# Side-chain choices in an antibody Fv against a ferredoxin-type protein

The target was a 4Fe-4S ferredoxin-type domain-containing protein, from a family known for holding iron-sulfur clusters with cysteines.

Target sequence: MAIIITDECINCGACEPECPNTAIYEGGVEWSYEEGTEVEGDFQLHNGKTANAGLMNEPVSDDFYFIVSDKCTECVGFHEEPQCAAVCPVDCCLPDPEHVETEATLLQKKAIMHPSEE

Starting antibody Fv: VH: QVQLQQSGPRLVRPSQTLSLTCAISGDSVNSKGAIWSWIRQSPSRGLEWLGRTLYSSKWYDDYAVSVKSRITVNPDTSRNQFTLQLNSVTPEDTALYYCARIVSYDGDPSQVFGYWGQGTLVTVSS VL: QSALTQPASVSGSPGQSITISCTGTSSDVRNLKYVSWYQQHPDKAPKVLLYEVSKRPSGVSSRFSGSKSGNTASLTISGLQAEDQADYHCSSYARVRTHVFGGGTKLTVL

Modelled complex:
Amino acid sequence: MAIIITDECINCGACEPECPNTAIYEGGVEWSYEEGTEVEGDFQLHNGKTANAGLMNEPVSDDFYFIVSDKCTECVGFHEEPQCAAVCPVDCCLPDPEHVETEATLLQKKAIMHPSEE
Amino acid sequence: QVQLQQSGPRLVRPSQTLSLTCAISGDSVNSKGAIWSWIRQSPSRGLEWLGRTLYSSKWYDDYAVSVKSRITVNPDTSRNQFTLQLNSVTPEDTALYYCARIVSYDGDPSQVFGYWGQGTLVTVSS
Amino acid sequence: QSALTQPASVSGSPGQSITISCTGTSSDVRNLKYVSWYQQHPDKAPKVLLYEVSKRPSGVSSRFSGSKSGNTASLTISGLQAEDQADYHCSSYARVRTHVFGGGTKLTVL
């Protein structure tokens, strides 16, 4: 599953530097696919949709840290467990029931974002 | 219950470094998610948040933009304290300095300064 | 200039209600979800009265209440008492993991 940050977030910021894909952003901050990844220009997401790596997208939340689900691998291929959940002092980094993904899908997402690490 | 006891000099000359210490009892400076902060108060600026440190698997620091180039907040686990270091002070840094701790209430996440030190009035003057 | 604006002073008579405003003046504080209020008596550190706009810590009188509308949070003190004479500060989360305080309001009880 992708990880989601709940509204119990205290905005401490501990989770942001721990994400291997730069999927975690402060509330109200615009984001892009290229930040913390190797994607450039137009590319295909794991679901076949075309995205642009440099395009700045609207924040998912204005108030709290948020995770971009398309950039989240649950740390599969990097660590034994999601690092954002491991460091969160209030345990608000939880599995997202709306984004249930197989290990195979999570590894595909990693391969798209970090092809040189294959 | 958490108590914060401040110490440090009350007079500092311009261009020198202001250094204050906040000793903690009733909690540990490296308690997971505990946020330790410095705040100052002056007649012209009121209360002004300066910065914070917290431990959650490692140390994380954040500072107010107005002082970011001059400030460091340093935890010391062996003495259970944290310090404020403010470099290159001017008379505009004259203020009553507080250390403080963020608290959570009744299982809800919240960011309020629930514990305060007694305050240290620091004068920056030749 | 603070990103939170408070009136410099307010006054009231015992038994009356008064309201102190705290208005966000910068986009950095636009949500005010974590607005807190502090009471400060002379020569004392501030003490929390309200958190998350309207919630009261244990031991704080129900005479203190809070609300918000748009970019303005309000502290209301009902049944004003002499010991309520103090400075009152609002605080909010601000962008890039910072905090801001309002300029403070001196309450005089007549």
């Amino acid at each position: 599953m992708a990880i989601i940050i709940t509204d119990e977030c205290i905005n401490c910021g501990a989770c942001e530097p721990e994400c291997p894909n730069t999927a975690i952003y402060e509330g109200g901050v615009e984001w892009s696919y290229e930040e913390g990844t190797e994607v450039e220009g137009d590319f295909q997401l794991h679901n076949g949709k075309t995205a642009n790596a440099g395009l700045m997208n609207e924040p998912v939340s204005d108030d709290f840290y948020f995770i971009v689900s398309d950039k989240c691998t649950e740390c599969v291929g990097f660590h034994e467990e999601p690092q954002c959940a491991a460091v969160c002092p209030v345990d608000c980094c939880l599995p997202d029931p709306e984004h249930v993904e197989t290990e195979a899908t999570l590894l595909q997402k990693k391969a798209i974002m970090h092809p040189s690490e294959e | 219950q958490v108590q914060l006891q401040q110490s440090g000099p009350r007079l500092v000359r311009p261009s020198q470094t202001l250094s204050l210490t906040c000793a903690i009892s009733g909690d540990s400076v490296n308690s997971k998610g505990a946020i330790w902060s410095w705040i100052r108060q002056s007649p012209s600026r009121g209360l002004e948040w300066l910065g914070r440190t917290l431990y959650s698997s490692k140390w994380y620091d954040d500072y107010a933009v107005s002082v970011k180039s001059r400030i460091t907040v340093n935890p010391d686990t062996s003495r259970n304290q944290f310090t404020l270091q403010l470099n290159s002070v001017t008379p505009e840094d004259t203020a009553l300095y507080y250390c403080a701790r963020i608290v959570s209430y009744d299982g809800d996440p919240s960011q309020v300064f629930g514990y305060w030190g007694q305050g240290t009035l620091v004068t920056v003057s030749s | 200039q603070s990103a939170l604006t408070q009136p410099a002073s307010v006054s009231g008579s015992p038994g009356q209600s008064i309201t102190i405003s705290c208005t966000g003046t910068s986009s950095d504080v636009r949500n005010l979800k974590y607005v807190s209020w502090y009471q400060q008596h002379p020569d004392k550190a501030p003490k929390v009265l309200l958190y998350e706009v309207s919630k009261r810590p244990s031991g704080v009188s129900s005479r203190f209440s809070g609300s918000k509308s748009g970019n303005t949070a309000s502290l209301t003190i009902s049944g004003l008492q002499a010991e309520d004479q103090a400075d009152y500060h609002c605080s909010s989360y601000a962008r890039v993991r910072t905090h801001v305080f309002g300029g403070g309001t001196k309450l005089t009880v007549l």

The site consisted mostly of target loops: C9 to A14, E26 to V29, D63 to Y65, and C88, P89 and D91. Helices contributed E16 to E18, A86 and V87. Binder residues are labelled VH or VL and numbered sequentially along each chain. All structures and binding effects described here were computed, and none was measured.

In the starting model, VH K32 lay against target P89 and VH I35 against target C12. VH R52, S56 and Q111 formed hydrogen bonds to the target backbone at C12, V87 and I10, respectively. VH Y60 covered target A14 and P17 and hydrogen-bonded to E18, which also formed a salt bridge with VH K58. VL R97 rested on target G13 and paired with E16.

Each variant was built from and compared with the reference, the best design up to that point.

## CDR-H2 and CDR-L3

The first variant was VH S56Y + VL R95K. The serine had bonded to the backbone of target V87, while the arginine had only grazed target E26 and V29. This variant was expected to bind more weakly than the reference and was set aside. It could not be placed reliably on the target, so contacts offered no explanation, and neither substitution could be blamed alone.

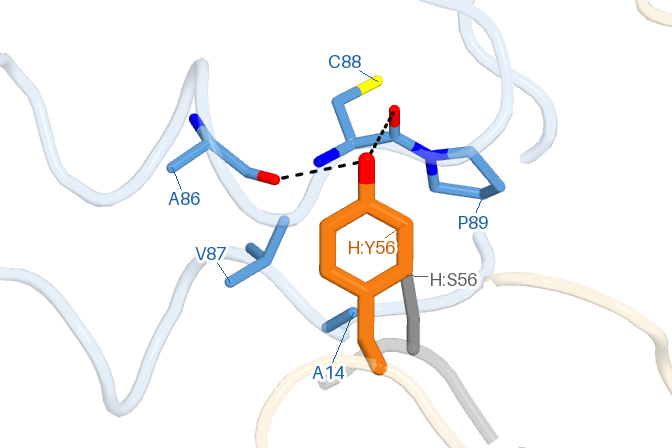
VH S56Y beside target A14, A86, V87, C88 and P89, with the old side chain gray, the new one orange and target residues blue. Each close-up shows one of several predicted models, with close polar atoms joined by dashes; the text counts only contacts that most of the models share.

VL R95S changed only the arginine that skimmed target E26 and V29. This form of the binder was predicted to grip the target less tightly, and the arginine stayed. The binding geometry was again uncertain. Losing a positive charge near an acidic surface may have mattered, although the faint original contacts did not establish this.

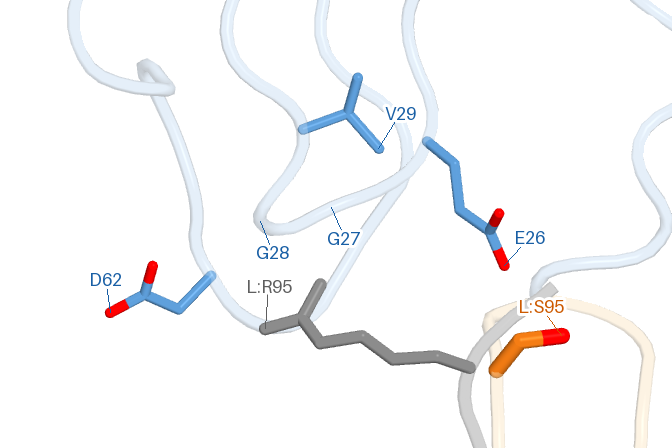
VL R95S, superimposed on the reference pose, with target E26, G27, G28, V29 and D62.

VH S57V replaced a serine in marginal contact with target A86 and V87. The modelled interaction was strengthened, and this variant became the reference. The valine settled against target V87, and nearby VH L54 gained contact with target C12. A nonpolar side chain probably suited this hydrophobic patch better than a small hydroxyl group.

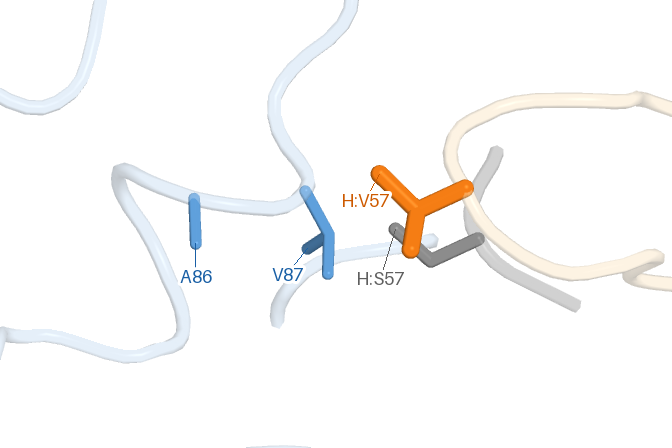
VH S57V with target A86 and V87.

VH V57Y + VH S110M altered the valine on target V87 and a CDR-H3 serine with no persistent target contact. One would have expected this variant to bind about as tightly as the reference, which was retained. The tyrosine lay against target A86 and V87, the methionine found no stable partner, and VL Y93 lost its packing against target N11. VH position 57 appeared to accept a ring, although opposing effects could have cancelled.

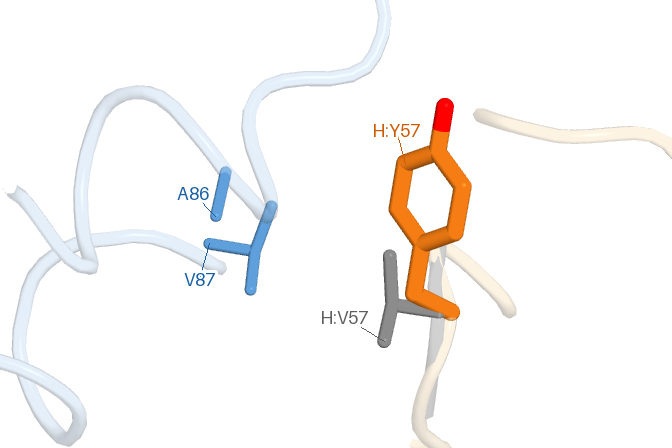
VH V57Y with target A86 and V87.

## CDR-H3 and the backbone hydrogen bonds

VH S104F changed another CDR-H3 serine that had made no lasting contact with the target. This form was computed to grip more tightly and became the reference. The phenylalanine rested on target I10, suggesting that it was long enough to bury hydrophobic surface that serine had left uncovered.

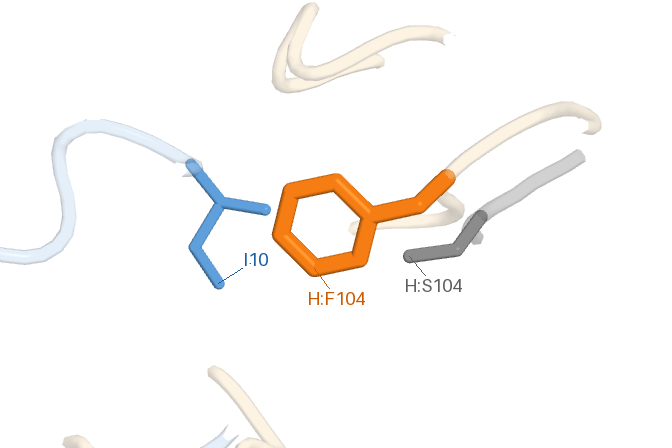
VH S104F with target I10.

Next came VH S56T + VL V96G. The serine had bonded to the backbone of target V87 and touched P89, while the valine had used its own backbone to bond to target E26. The predicted interaction was strengthened, and both substitutions entered the reference. Those contacts all persisted; elsewhere, VH P109 gained contact with target F64 and VL Y93 lost a hydrogen bond to target E26. The contacts did not clearly explain the gain, which could not be assigned to either substitution alone.

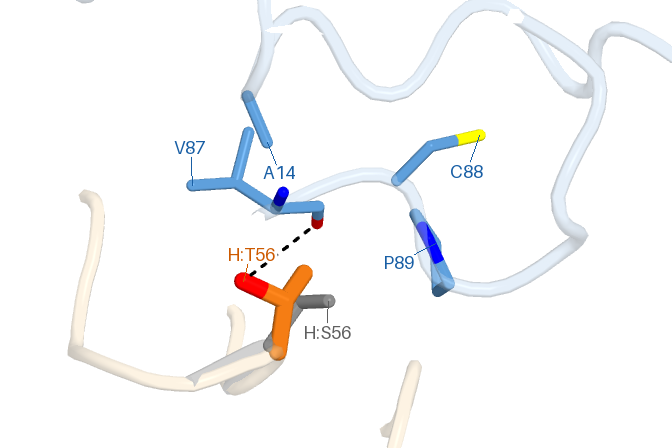
VH S56T with target A14, V87, C88 and P89.

## The surface around target P17 and E18

VH Y60N replaced the tyrosine that lay across target A14, P17 and E18 and hydrogen-bonded to E18. The variant was expected to bind far more weakly than the reference and was discarded. No dependable arrangement of the complex emerged. Asparagine can form hydrogen bonds, but it presumably lacked the reach and broad surface of tyrosine.

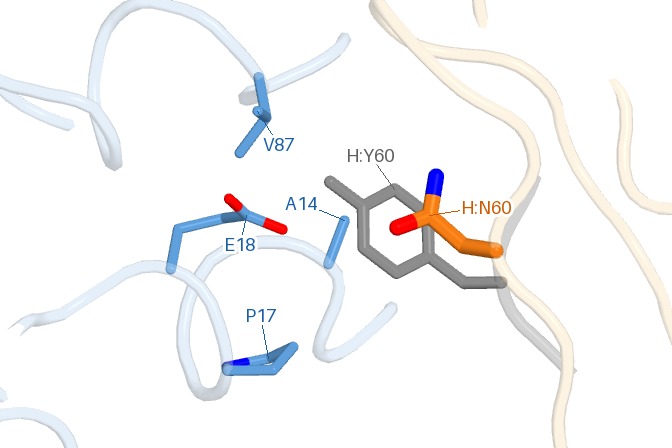
VH Y60N with target A14, P17, E18 and V87.

VH Y60L exchanged the same tyrosine, on target A14, P17 and E18, for an aliphatic residue. This form was predicted to hold the target much less tightly and was not kept. Leucine still touched target A14 and P17 but no longer engaged E18. VL R97 lost a hydrogen bond to target Y65, while VH T56 gained packing against target V87. Hydrophobic contact alone seemed insufficient here.

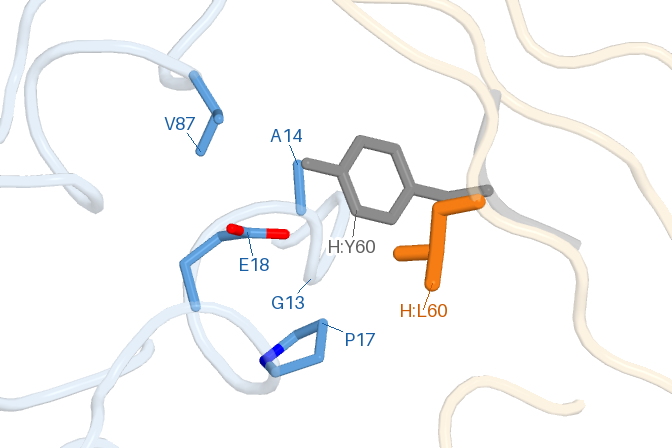
VH Y60L with target G13, A14, P17, E18 and V87.

## CDR-H3 and CDR-L3

VH P109F replaced a proline resting on target I10 and F64. The computed interaction was roughly preserved, and the reference stood. Phenylalanine contacted target C9, N11, D63 and F64, and its backbone bonded to N11; VL Y34 also gained packing against target D63. Giving up the I10 contact and the rigidity of proline may have offset these additions.

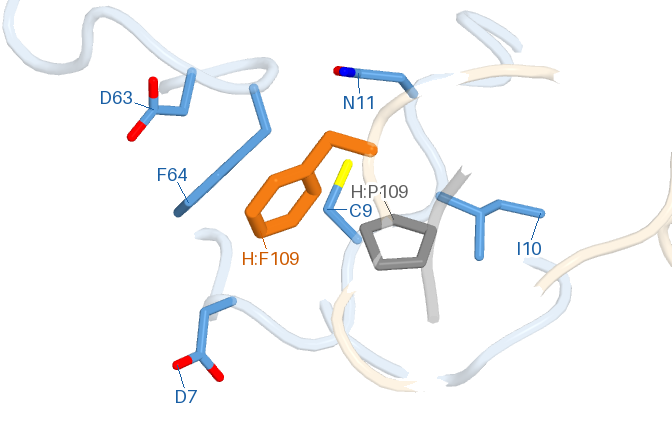
VH P109F with target D7, C9, I10, N11, D63 and F64.

VL R95W changed an arginine that, in the current reference, bonded to the backbone of target G27 and leaned on V29. One would have expected this variant to bind far more weakly, and it was dropped. Tryptophan lay against target G28 and V29, but the hydrogen bond was gone. Together with the serine variant, this suggested a preference for a long, positively charged hydrogen-bond donor.

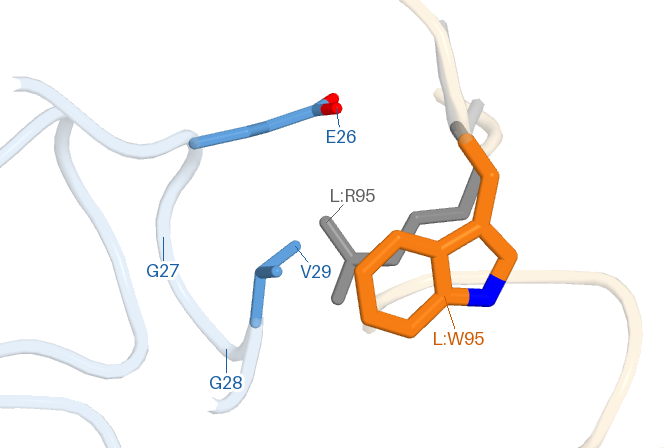
VL R95W with target E26, G27, G28 and V29.

## CDR-H2 and CDR-H1

VH R52S replaced the arginine that hydrogen-bonded to the backbone of target C12. This form gripped less tightly in the prediction, so the reference was kept. Serine made no consistent target contact, probably because it was too short to span the gap.

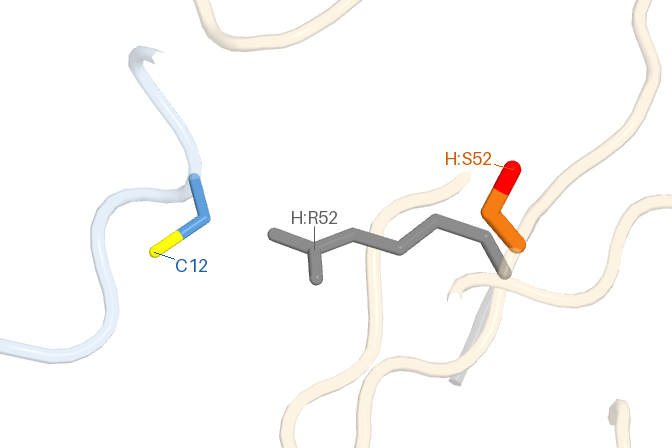
VH R52S with target C12.

VH G33I added a side chain where glycine had just brushed target P89. The modelled interaction was weakened, and glycine stayed. Isoleucine contacted target I10 and P89, but VH Y60 lost its packing against target E18, and VL R30 traded a salt bridge with target E26 for contact with G28. The added bulk may have shifted the Fv or strained a loop that relied on glycine's flexibility.

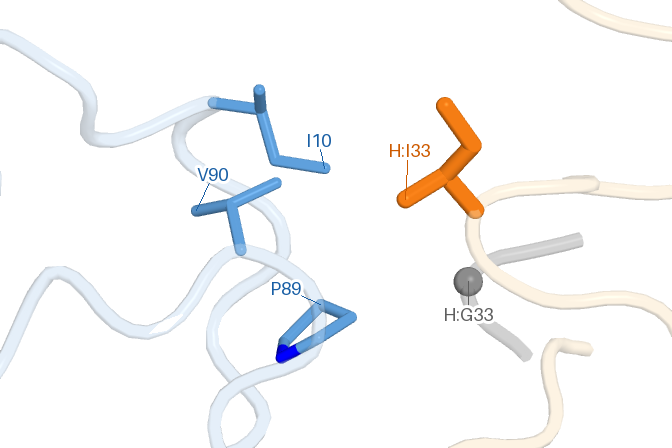
VH G33I with target I10, P89 and V90.

VH Y60D put an acidic residue in place of the tyrosine spanning target A14, P17 and E18. This variant was expected to bind much more weakly than the reference and was rejected. Aspartate touched only target A14, and VL R97 lost its bond to target Y65. A new salt bridge from VH K32 to target D91 and packing of VH T56 against target V87 did not compensate. Repulsion from E18 may have contributed, but the loss common to all three replacements was the hydroxyl-bearing ring.

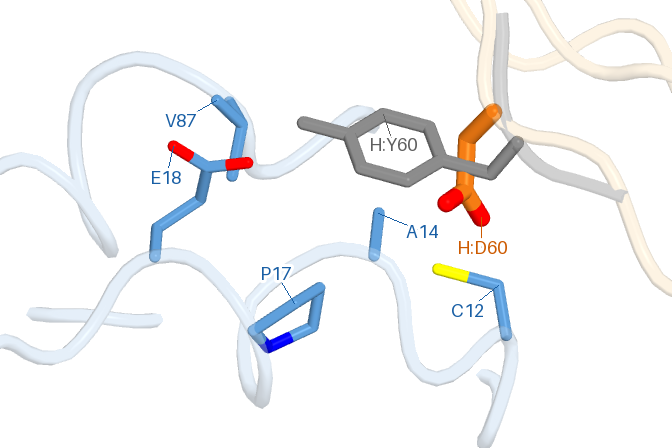
VH Y60D with target C12, A14, P17, E18 and V87.

VH R52L exchanged the arginine bonded to the target C12 backbone for a nonpolar residue. This form was computed to grip less tightly and was not carried forward. Leucine found no steady partner, and packing was lost between VH Y60 and target E18, VH P109 and target I10, and VL R97 and target G13. As with serine, the likely deficit was a hydrogen-bond donor long enough to reach the backbone.

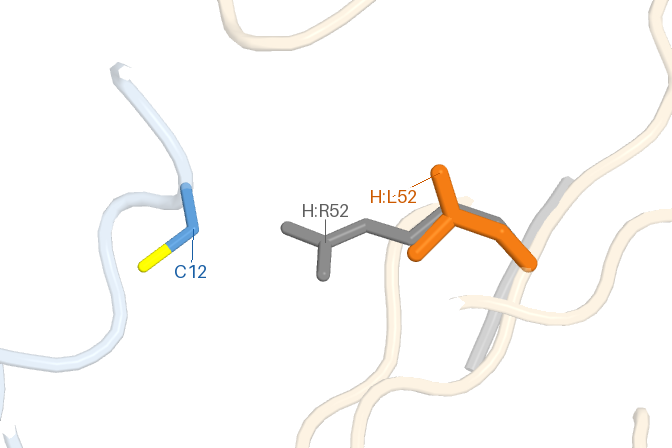
VH R52L with target C12.

## Contacts at target E26 and C12

VL G96H replaced the glycine whose backbone bonded to target E26. The predicted interaction was essentially preserved, leaving the reference unchanged. Histidine made the same bond, as valine had earlier, so this contact appeared to depend little on the side chain.

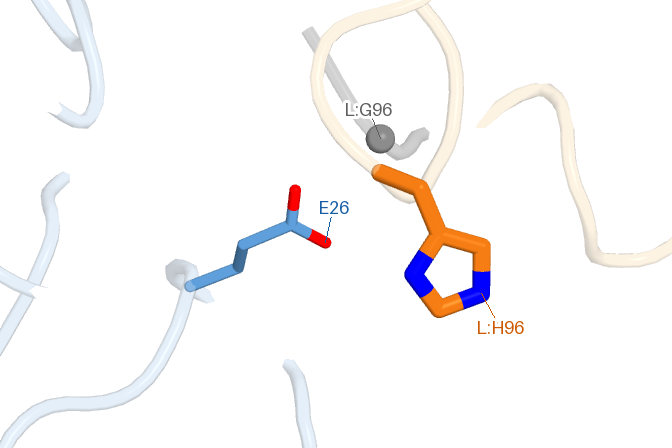
VL G96H with target E26.

VH L54P changed a leucine seated against target C12 and A14. One would have expected this variant to bind far more weakly than the reference, and leucine was retained. Proline only grazed target C12. VH Y60 lost packing against target E18, VH P109 left target I10, and VL Y93 lost its bond to the backbone of target N11. New contacts, from VH Y60 to the target A14 backbone and from VL Y34 to target D63, did not make up the difference. Proline probably both removed hydrophobic surface and distorted CDR-H2.

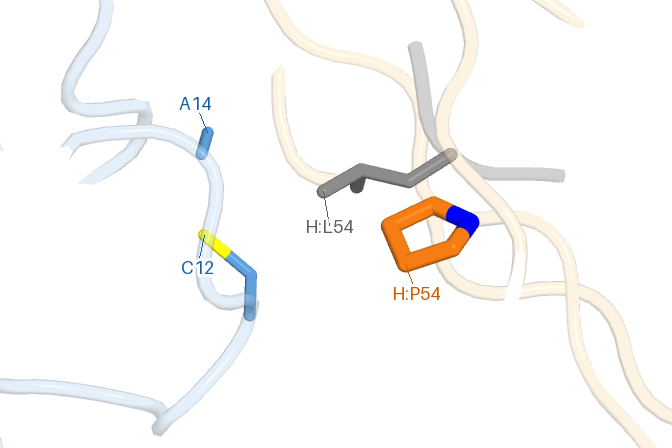
VH L54P with target C12 and A14.

## The whole interface

The best design carried VH S56T + VH S57V + VH S104F + VL V96G. It was predicted to bind far more tightly than the start, with moderate confidence in the modelled interface.

Final sequence: VH: QVQLQQSGPRLVRPSQTLSLTCAISGDSVNSKGAIWSWIRQSPSRGLEWLGRTLYTVKWYDDYAVSVKSRITVNPDTSRNQFTLQLNSVTPEDTALYYCARIVFYDGDPSQVFGYWGQGTLVTVSS VL: QSALTQPASVSGSPGQSITISCTGTSSDVRNLKYVSWYQQHPDKAPKVLLYEVSKRPSGVSSRFSGSKSGNTASLTISGLQAEDQADYHCSSYARGRTHVFGGGTKLTVL

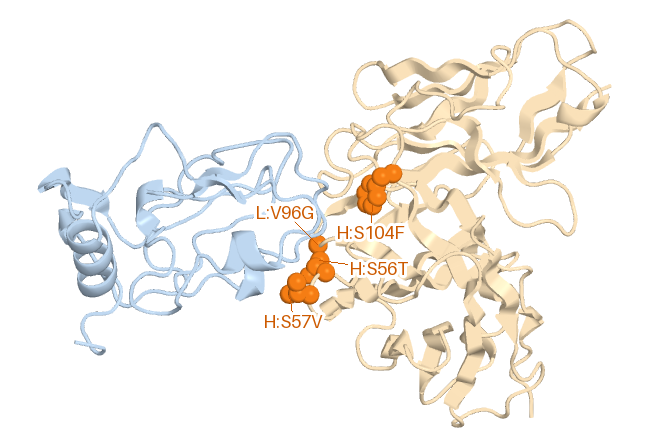
The final complex, with the target pale blue, the binder pale orange and side chains that differ from the start as orange spheres.

The predictions favored an interface carried largely by CDR-H2: tyrosine at VH 60 to cover target A14 and P17 and bond to E18, leucine at VH 54 against target C12 and A14, and arginine at VH 52 to reach the C12 backbone. They rewarded hydrophobic side chains at VH 57 and VH 104, facing target V87 and I10, and preferred arginine at VL 95 beside target G27 and V29. Threonine at VH 56 and glycine at VL 96 were favored as a pair. Basic residues at VH 58 and VL 30, 33 and 97 complemented target E18, E26, D63 and E16, respectively, although these positions were never varied.

The predictions argued against shorter side chains at VH 52 or VH 60, proline at VH 54, isoleucine at VH 33, and serine or tryptophan at VL 95. Rings at VH 57, VH 109 and VL 96 appeared tolerated but brought no clear gain. Overall, they favored covering the target's exposed hydrophobic residues while keeping the polar contacts of VH R52, VH Y60 and VL R95 in place.